The target, a bacterial ABM domain-containing protein: MIAIFVTFNIKLANLDQFMQASYGDAEGSVGNEPGCFRFDILKDKEVATRVHFYEVYKDQAAVDAHIKYPHYLNWRAEVEDYFENDPQITFMETAEFPIYSSDDLWMQQKHHMVSKIKS

The starting binder, a nanobody: QVQLVESGGGSVQAGGSLRLSCAASGSTSKIYIMGWFRQAPGKEREGVAALSTRGGYTYYANSVKGRFTVSLDNAKNTVYLQMNSLKPEDTALYYCAADIKSLYPNLVAEMYDYWGQGTQVTVSA

Predicted starting complex, target first:
């Protein structure tokens, strides 16, 4: 799987707006993208205006699909002016995250979250 | 309002090398992704390579992986495509493109809003 860790430094005046837009992107990603298995929004414990995303996708085709979805495009357009500086992005490959046949386990947890989002 | 100008195309024999350049100008600060695409006669346009202007991950089409290298000079707003071990099937019109919609390197042509005019690469057997 492909894992992506993104660090944002957000303008203080836009932090609440950034968080609300990001909830929409996270919910859309897990809820509507078959290939998005995880999308966590994480607050930095030391810098109040620093926010991190932890995203997990099946493969590169799933990442390519993510950037075409309306929930991503809407988020991207809104948050364009909220960044204090450029986001820092690290691309990773899961080493032991899915045990060889564990894709079914992650898909089961994703289906639970999709059911909860759509309820 | 971004302008992209490719250069460095030409003719080379199989096994040779070429380096393409793409100079970006205008409102470039919002460009996170630069990509190279190509179109051979009678074929669909295909993605070749992409990178982030903020460093890190590069993404290559399988057909060029290990032979082509995409790189960036941020000071000059210029992206390069180093093409080694060229094959006749690499013959195409090569386009530089800029994506302002995504944060992730990709070969999805629909995401790229700005395109150069292309530079011809011809590889003879």
């Amino acid at each position: 799987m492909i894992a992506i860790f993104v660090t944002f430094n957000i303008k203080l005046a836009n932090l609440d707006q950034f968080m609300q837009a990001s909830y929409g992107d996270a919910e859309g990603s897990v809820g509507n993208e078959p290939g998005c298995f995880r999308f966590d929004i994480l607050k930095d414990k030391e810098v109040a205006t620093r926010v991190h995303f932890y995203e997990v996708y099946k493969d590169q085709a799933a990442v390519d699909a993510h950037i075409k979805y309306p929930h991503y495009l809407n988020w991207r357009a809104e948050v364009e002016d909220y960044f204090e500086n450029d986001p820092q992005i690290t691309f990773m490959e899961t080493a032991e995250f899915p045990i060889y046949s564990s894709d079914d386990l992650w898909m089961q947890q994703k289906h639970h979250m999709v059911s909860k989002i759509k309820s | 309002q971004v302008q992209l100008v490719e250069s460095g195309g030409g003719s080379v024999q199989a096994g040779g090398s070429l380096r393409l350049s793409c100079a970006a100008s205008g409102s470039t600060s919002k460009i996170y992704i630069m990509g190279w695409f190509r179109q051979a006669p009678g074929k669909e346009r295909e993605g070749v390579a992409a990178l982030s202007t903020r460093g890190g991950y590069t993404y290559y089409a399988n057909s060029v992986k290990g032979r082509f290298t995409v790189s960036l000079d941020n000071a000059k707003n210029t992206v390069y495509l180093q093409m080694n071990s060229l094959k006749p099937e690499d013959t195409a019109l090569y386009y530089c493109a800029a994506d302002i919609k995504s944060l992730y390197p990709n070969l999805v042509a629909e995401m790229y809003d700005y395109w150069g005019q292309g530079t011809q690469v011809t590889v003879s057997a």

The site combined target helices carrying Ile67, Tyr72 and Trp75 with strands carrying Ile4, Glu55, Ile89 and Phe91. Target Asp64, Lys68, Arg76, Glu80 and Asp86 offered further charged partners. Residues are numbered sequentially along each chain, without an antibody numbering scheme. All structures and outcomes here were computed, and none was measured.

The first step changed binder tyrosine 32 to serine in CDR1 and proline 105 to arginine in CDR3. The old residues lay against target Pro87 and Phe91, respectively. The prediction was a large regression from the starting design. The binder could no longer be placed reliably, so lost ring packing was only a possible explanation.

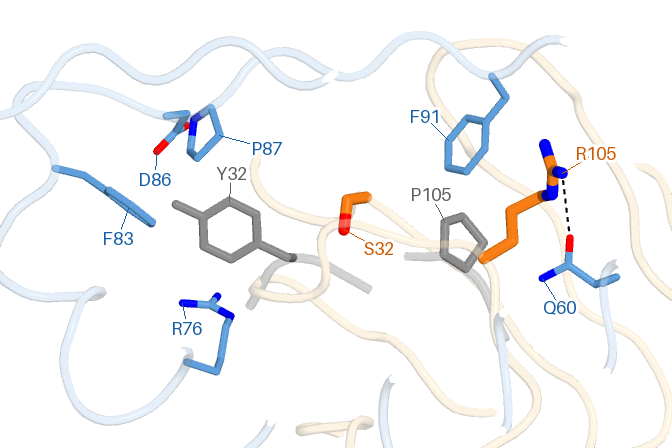
Tyrosine 32 to serine and proline 105 to arginine near target Pro87 and Phe91, with old side chains gray, new ones orange and target residues blue. In every panel, a dashed line is a polar contact in that particular model; the text goes by what most predictions agree on, which may be fewer bonds.

The next step changed lysine 101 and leucine 103, both in the binder's CDR3, to tryptophan. Each had made a backbone hydrogen bond to target Tyr72, with the lysine also touching Leu73 and the leucine Trp75 and Arg76. Against the running best, the pair was computed to be far worse. No dependable binding geometry emerged; two bulky indoles may have crowded the helix.

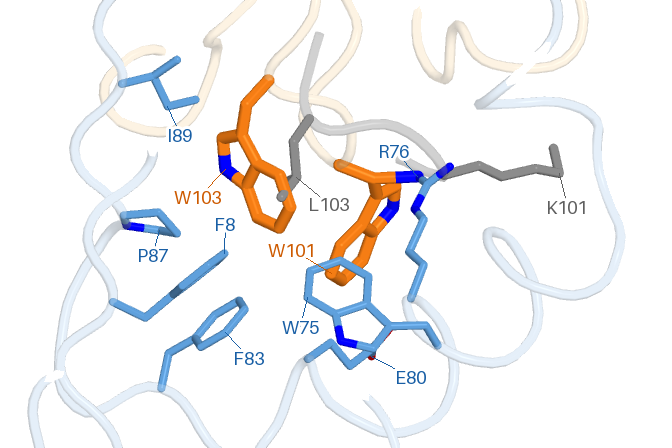
Lysine 101 and leucine 103 to tryptophan, with target Trp75, Arg76 and Phe83.

Binder arginine 54 to glutamine, in CDR2, came with tyrosine 104 to tryptophan, in CDR3. The arginine had formed a salt bridge with target Asp86, while the tyrosine sat among target Ile4, Val6, Val63, Ile89 and Phe91 and hydrogen-bonded to Glu55. The model suggested much lower affinity than before. The binder's placement was too uncertain to separate lost charge from a poorly fitting ring.

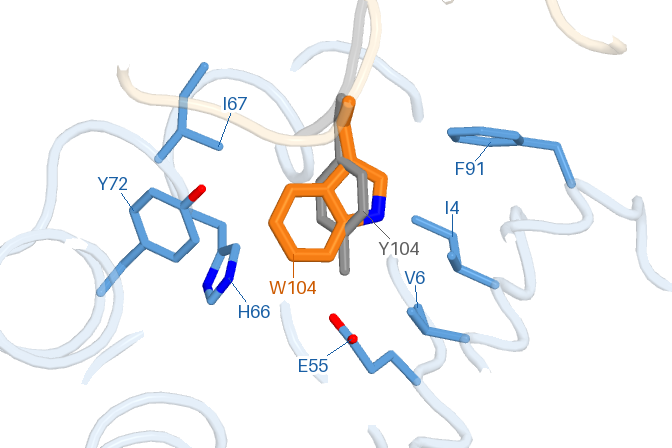
Tyrosine 104 to tryptophan, with target Ile4, Glu55 and Phe91.

Another step paired binder arginine 54 to lysine with serine 102 to threonine in CDR3. Their target partners had been Asp86 and Ile67, respectively. With these in place, the binder was predicted to bind better, and it became the running best. Lys54 kept the salt bridge and Thr102 reached target Tyr72 as well as Ile67, although binder Lys101 lost contact with target Leu73. Threonine's extra methyl group plausibly improved packing, but neither replacement was tested alone.

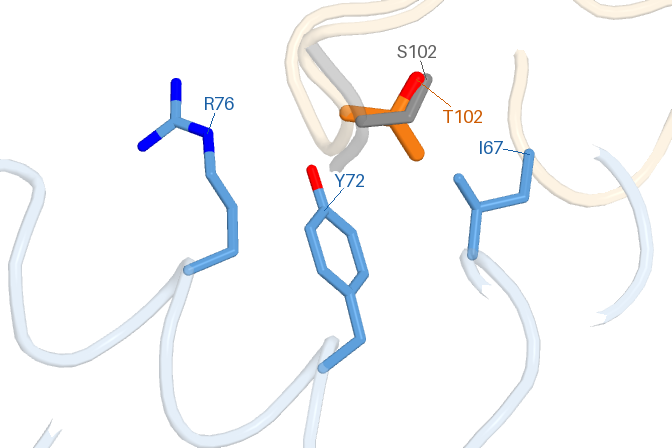
Serine 102 to threonine, with target Ile67, Tyr72 and Arg76.

Binder tyrosine 104 to aspartate was then tried by itself. In the running best, the ring touched target His66 as well as Glu55 and the hydrophobic cluster. The computed result was a large setback. Asp104 touched only target Val63. A short carboxylate probably left the space unfilled and put negative charge among nonpolar groups near Glu55.

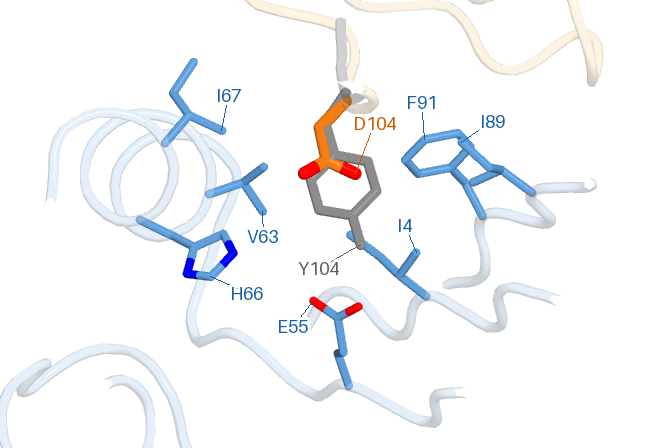
Tyrosine 104 to aspartate, with target Glu55, Val63 and His66.

Next came binder lysine 54 to histidine and tyrosine 104 to phenylalanine, at the positions bonded to target Asp86 and Glu55. This was predicted to be a sharp regression from the running best. His54 made a hydrogen bond to Asp86 in place of the salt bridge, and Phe104 kept much of the packing but lost target Val6 and Glu55. Either the missing charge or the missing hydroxyl could have been responsible.

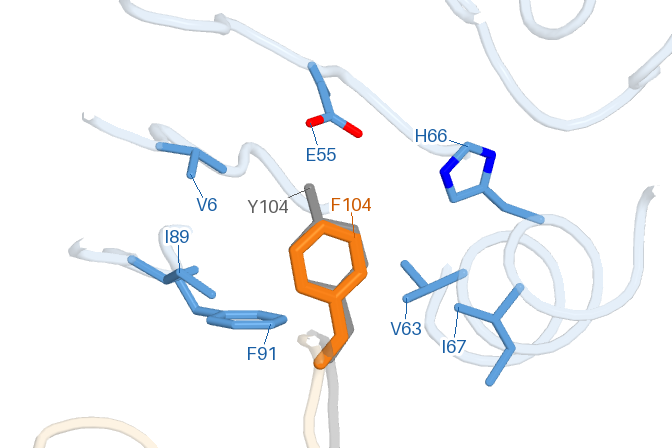
Tyrosine 104 to phenylalanine, with target Val6, Glu55 and Phe91.

Binder valine 108 to serine altered a CDR3 residue that rested against target Asp64, Ile67 and Lys68. It was modelled as better than the running best and was carried forward. Ser108 gave up that packing and hydrogen-bonded to Lys68. Elsewhere, binder Tyr59 gained a hydrogen bond to target Asp64, and binder Tyr104 reached target Ile67. A small polar group likely suited this charged patch and let its neighbors settle closer.

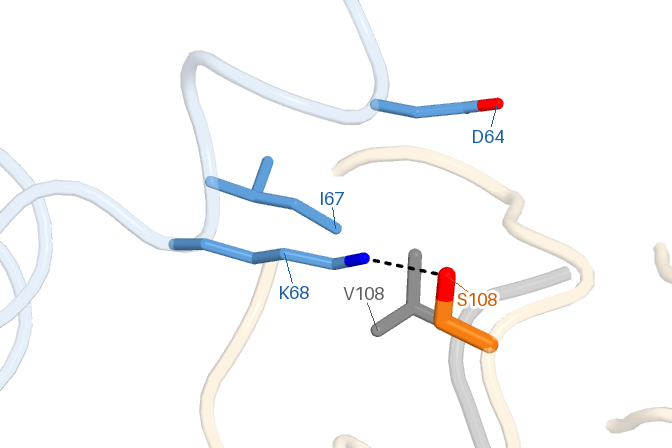
Valine 108 to serine, with target Asp64, Ile67 and Lys68.

The following step combined binder tyrosine 59 to asparagine, in CDR2, with proline 105 to alanine. The tyrosine had touched target Gln60 and bonded to Asp64, and the proline had leaned on Phe91. Modelled affinity was lower than before. Asn59 kept only Gln60, Ala105 left Phe91 and just grazed Gln60, and binder Tyr57 lost a hydrogen bond to that glutamine. Shorter reach at 59 or a looser loop at 105 may have contributed.

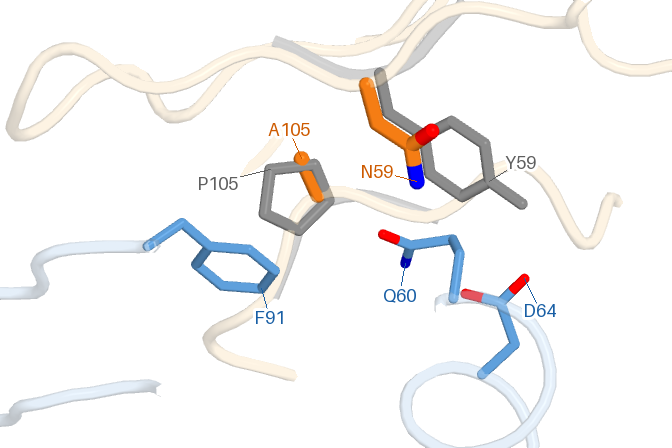
Tyrosine 59 to asparagine and proline 105 to alanine, with target Gln60, Asp64 and Phe91.

Binder tyrosine 57 to asparagine, in CDR2, accompanied isoleucine 100 to arginine, in CDR3. The tyrosine had bonded to target Gln60 and contacted Phe91, whereas the isoleucine only brushed Arg76. The resulting binder was expected to bind better and became the running best. Asn57 kept the Phe91 contact without the Gln60 bond. Arg100 formed a salt bridge with target Glu80, which may have outweighed repulsion from nearby Arg76, though the two replacements' contributions could not be separated.

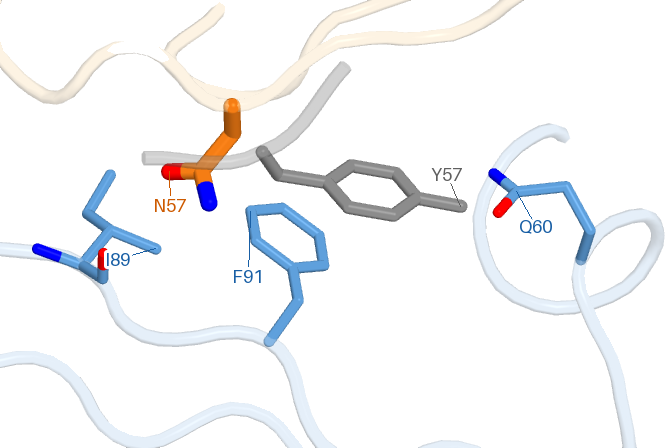
Tyrosine 57 to asparagine, with target Gln60, Ile89 and Phe91.

Within the binder's CDR3, leucine 103 to isoleucine was paired with asparagine 106 to arginine. The leucine had engaged target Tyr72, Trp75 and Arg76, and the asparagine Ile67. The prediction was a severe setback. No trustworthy arrangement of the complex was found, so contacts could not explain it.

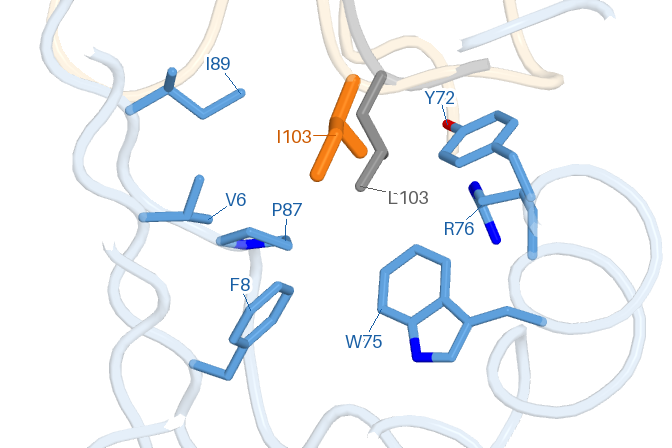
Leucine 103 to isoleucine, with target Tyr72, Trp75 and Arg76.

Binder tyrosine 32 to valine and tyrosine 104 to isoleucine followed. Tyr32 had bonded to target Asp86 and touched Pro87, while Tyr104 bonded to Glu55 from within the hydrophobic cluster. The computed outcome was a major regression. Val32 merely skimmed target Arg76, and Ile104 retained only Ile67 and Phe91. Binder Leu103 gained target Phe83, but binder Lys30 and Pro105 lost packing against target Glu80 and Phe91. The short branched side chains probably could not supply tyrosine's reach or hydrogen bonding.

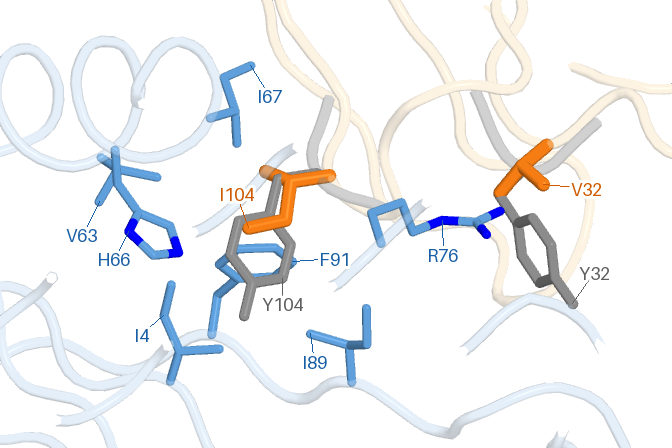
Tyrosine 32 to valine and tyrosine 104 to isoleucine, with target Ile67, Arg76 and Phe91.

Binder tyrosine 104 to glutamate came with glutamate 110 to aspartate, also in CDR3. The tyrosine had occupied the cluster beside target Glu55, and Glu110 had formed a salt bridge with target Lys68. Relative to the running best, the prediction was far worse. Glu104 touched target Ile67 and Phe91 and bonded to Tyr72, losing the ring's other partners, while Asp110 scarcely reached Lys68. Charge in a nonpolar setting and the broken salt bridge were both plausible costs.

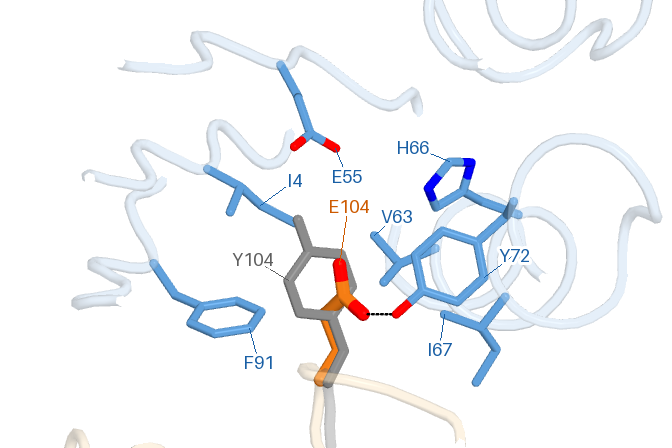
Tyrosine 104 to glutamate, with target Glu55, Ile67, Tyr72 and Phe91.

The next replacements were binder tyrosine 59 to phenylalanine and arginine 100 to tyrosine, at residues bonded to target Asp64 and Glu80, respectively. The model put affinity far below its previous level. Phe59 touched only target Gln60, Tyr100 made marginal contact with Arg76, and binder Tyr104 lost target His66. Removing the hydroxyl and the positive charge apparently left both target acids less well matched.

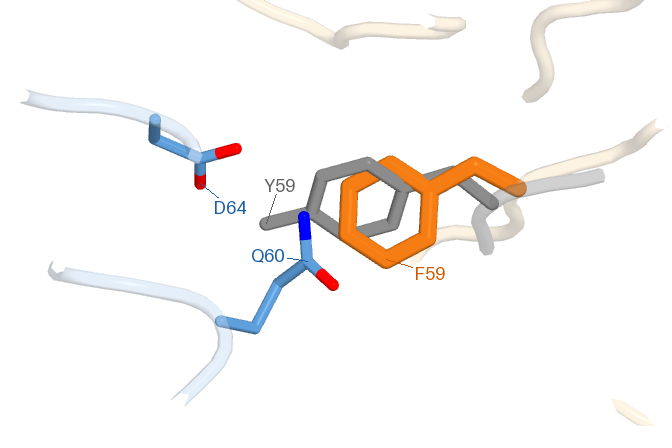
Tyrosine 59 to phenylalanine, with target Gln60 and Asp64.

Binder serine 29 to isoleucine, in CDR1, was combined with leucine 103 to tyrosine. The serine had no consistent partner, while the leucine lay against target Trp75 and Arg76. This binder was expected to bind much worse. Ile29 remained unengaged, and Tyr103 kept the old contacts while adding target Phe83, Pro87, Ile89 and a hydrogen bond to Arg76. These richer contacts did not explain the decline.

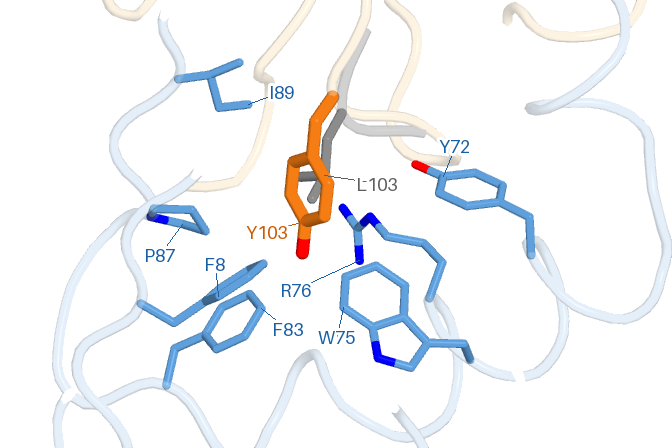
Leucine 103 to tyrosine, with target Trp75, Arg76, Phe83 and Pro87.

In the binder's CDR2, asparagine 57 to glutamine joined tyrosine 59 to leucine. The asparagine had contacted target Phe91, and the tyrosine Gln60 and Asp64. The predicted result was a setback. Gln57 preserved its contact, but Leu59 lost Asp64. Every replacement of Tyr59 shared that loss, suggesting that its hydrogen bond mattered, although each came with a second change.

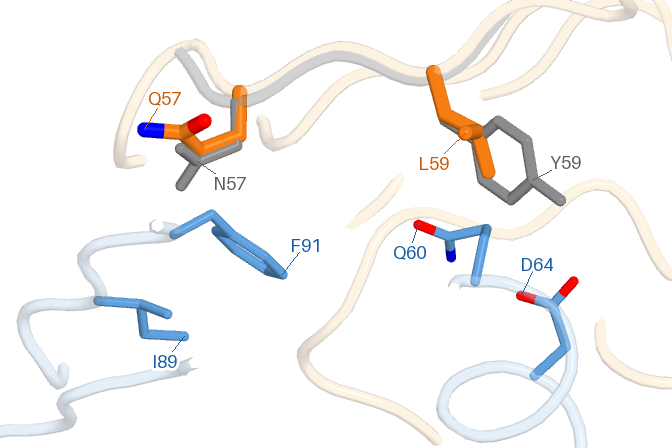
Asparagine 57 to glutamine and tyrosine 59 to leucine, with target Gln60, Asp64 and Phe91.

Binder serine 29 to tyrosine changed a residue with no lasting target contact. The prediction showed essentially no change from the running best, which was retained. Tyr29 found no steady partner either, so this position probably lay outside the working interface.

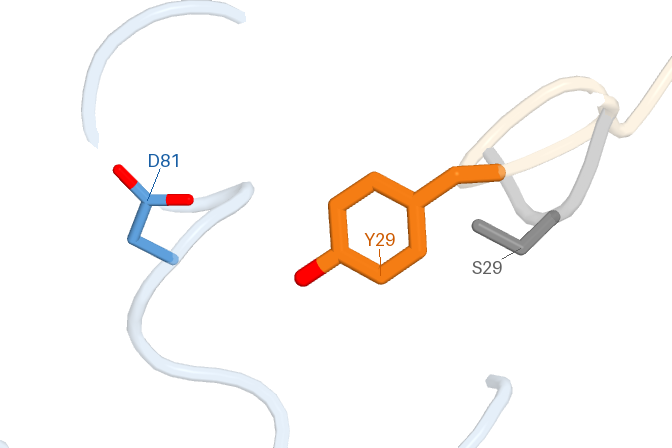
Serine 29 to tyrosine, with target Asp81.

The overall best design carried arginine 54 to lysine, tyrosine 57 to asparagine, isoleucine 100 to arginine, serine 102 to threonine and valine 108 to serine. It was predicted to be far better than the start, with a confidently modelled interface.

Its sequence: QVQLVESGGGSVQAGGSLRLSCAASGSTSKIYIMGWFRQAPGKEREGVAALSTKGGNTYYANSVKGRFTVSLDNAKNTVYLQMNSLKPEDTALYYCAADRKTLYPNLSAEMYDYWGQGTQVTVSA

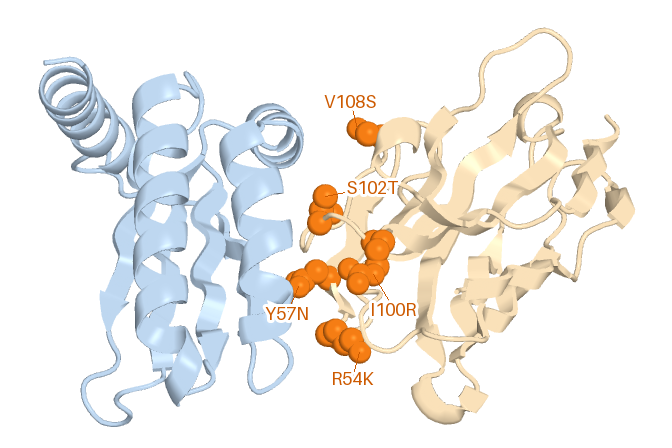
The whole final complex, with the target pale blue, the binder pale orange and side chains that differ from the start as orange spheres.

For this target, the predictions favored a CDR3 core built around binder Tyr104, whose ring met target Ile4, His66, Ile67, Ile89 and Phe91 while its hydroxyl bonded to Glu55. Beside it, binder Thr102, Leu103 and Asn106 fitted against the helical surface, and Pro105 and CDR2 Asn57 against target Phe91. Around that core they favored complementary polar groups: positive binder side chains at 30 and 100 for target Glu80 and at 54 for Asp86, tyrosines at 32 and 59 for target Asp86 and Asp64, and a small serine at 108 and a full-length glutamate at 110 for target Lys68.

They disfavored every design that replaced binder Tyr104, even with another aromatic residue, and those that altered Tyr32, Tyr59, Leu103 or Pro105 or removed a salt bridge. Apart from aspartate at 104, those cautions rested on paired replacements. Extra bulk brought no predicted benefit at 29 or in the designs that enlarged 103, even where it added contacts.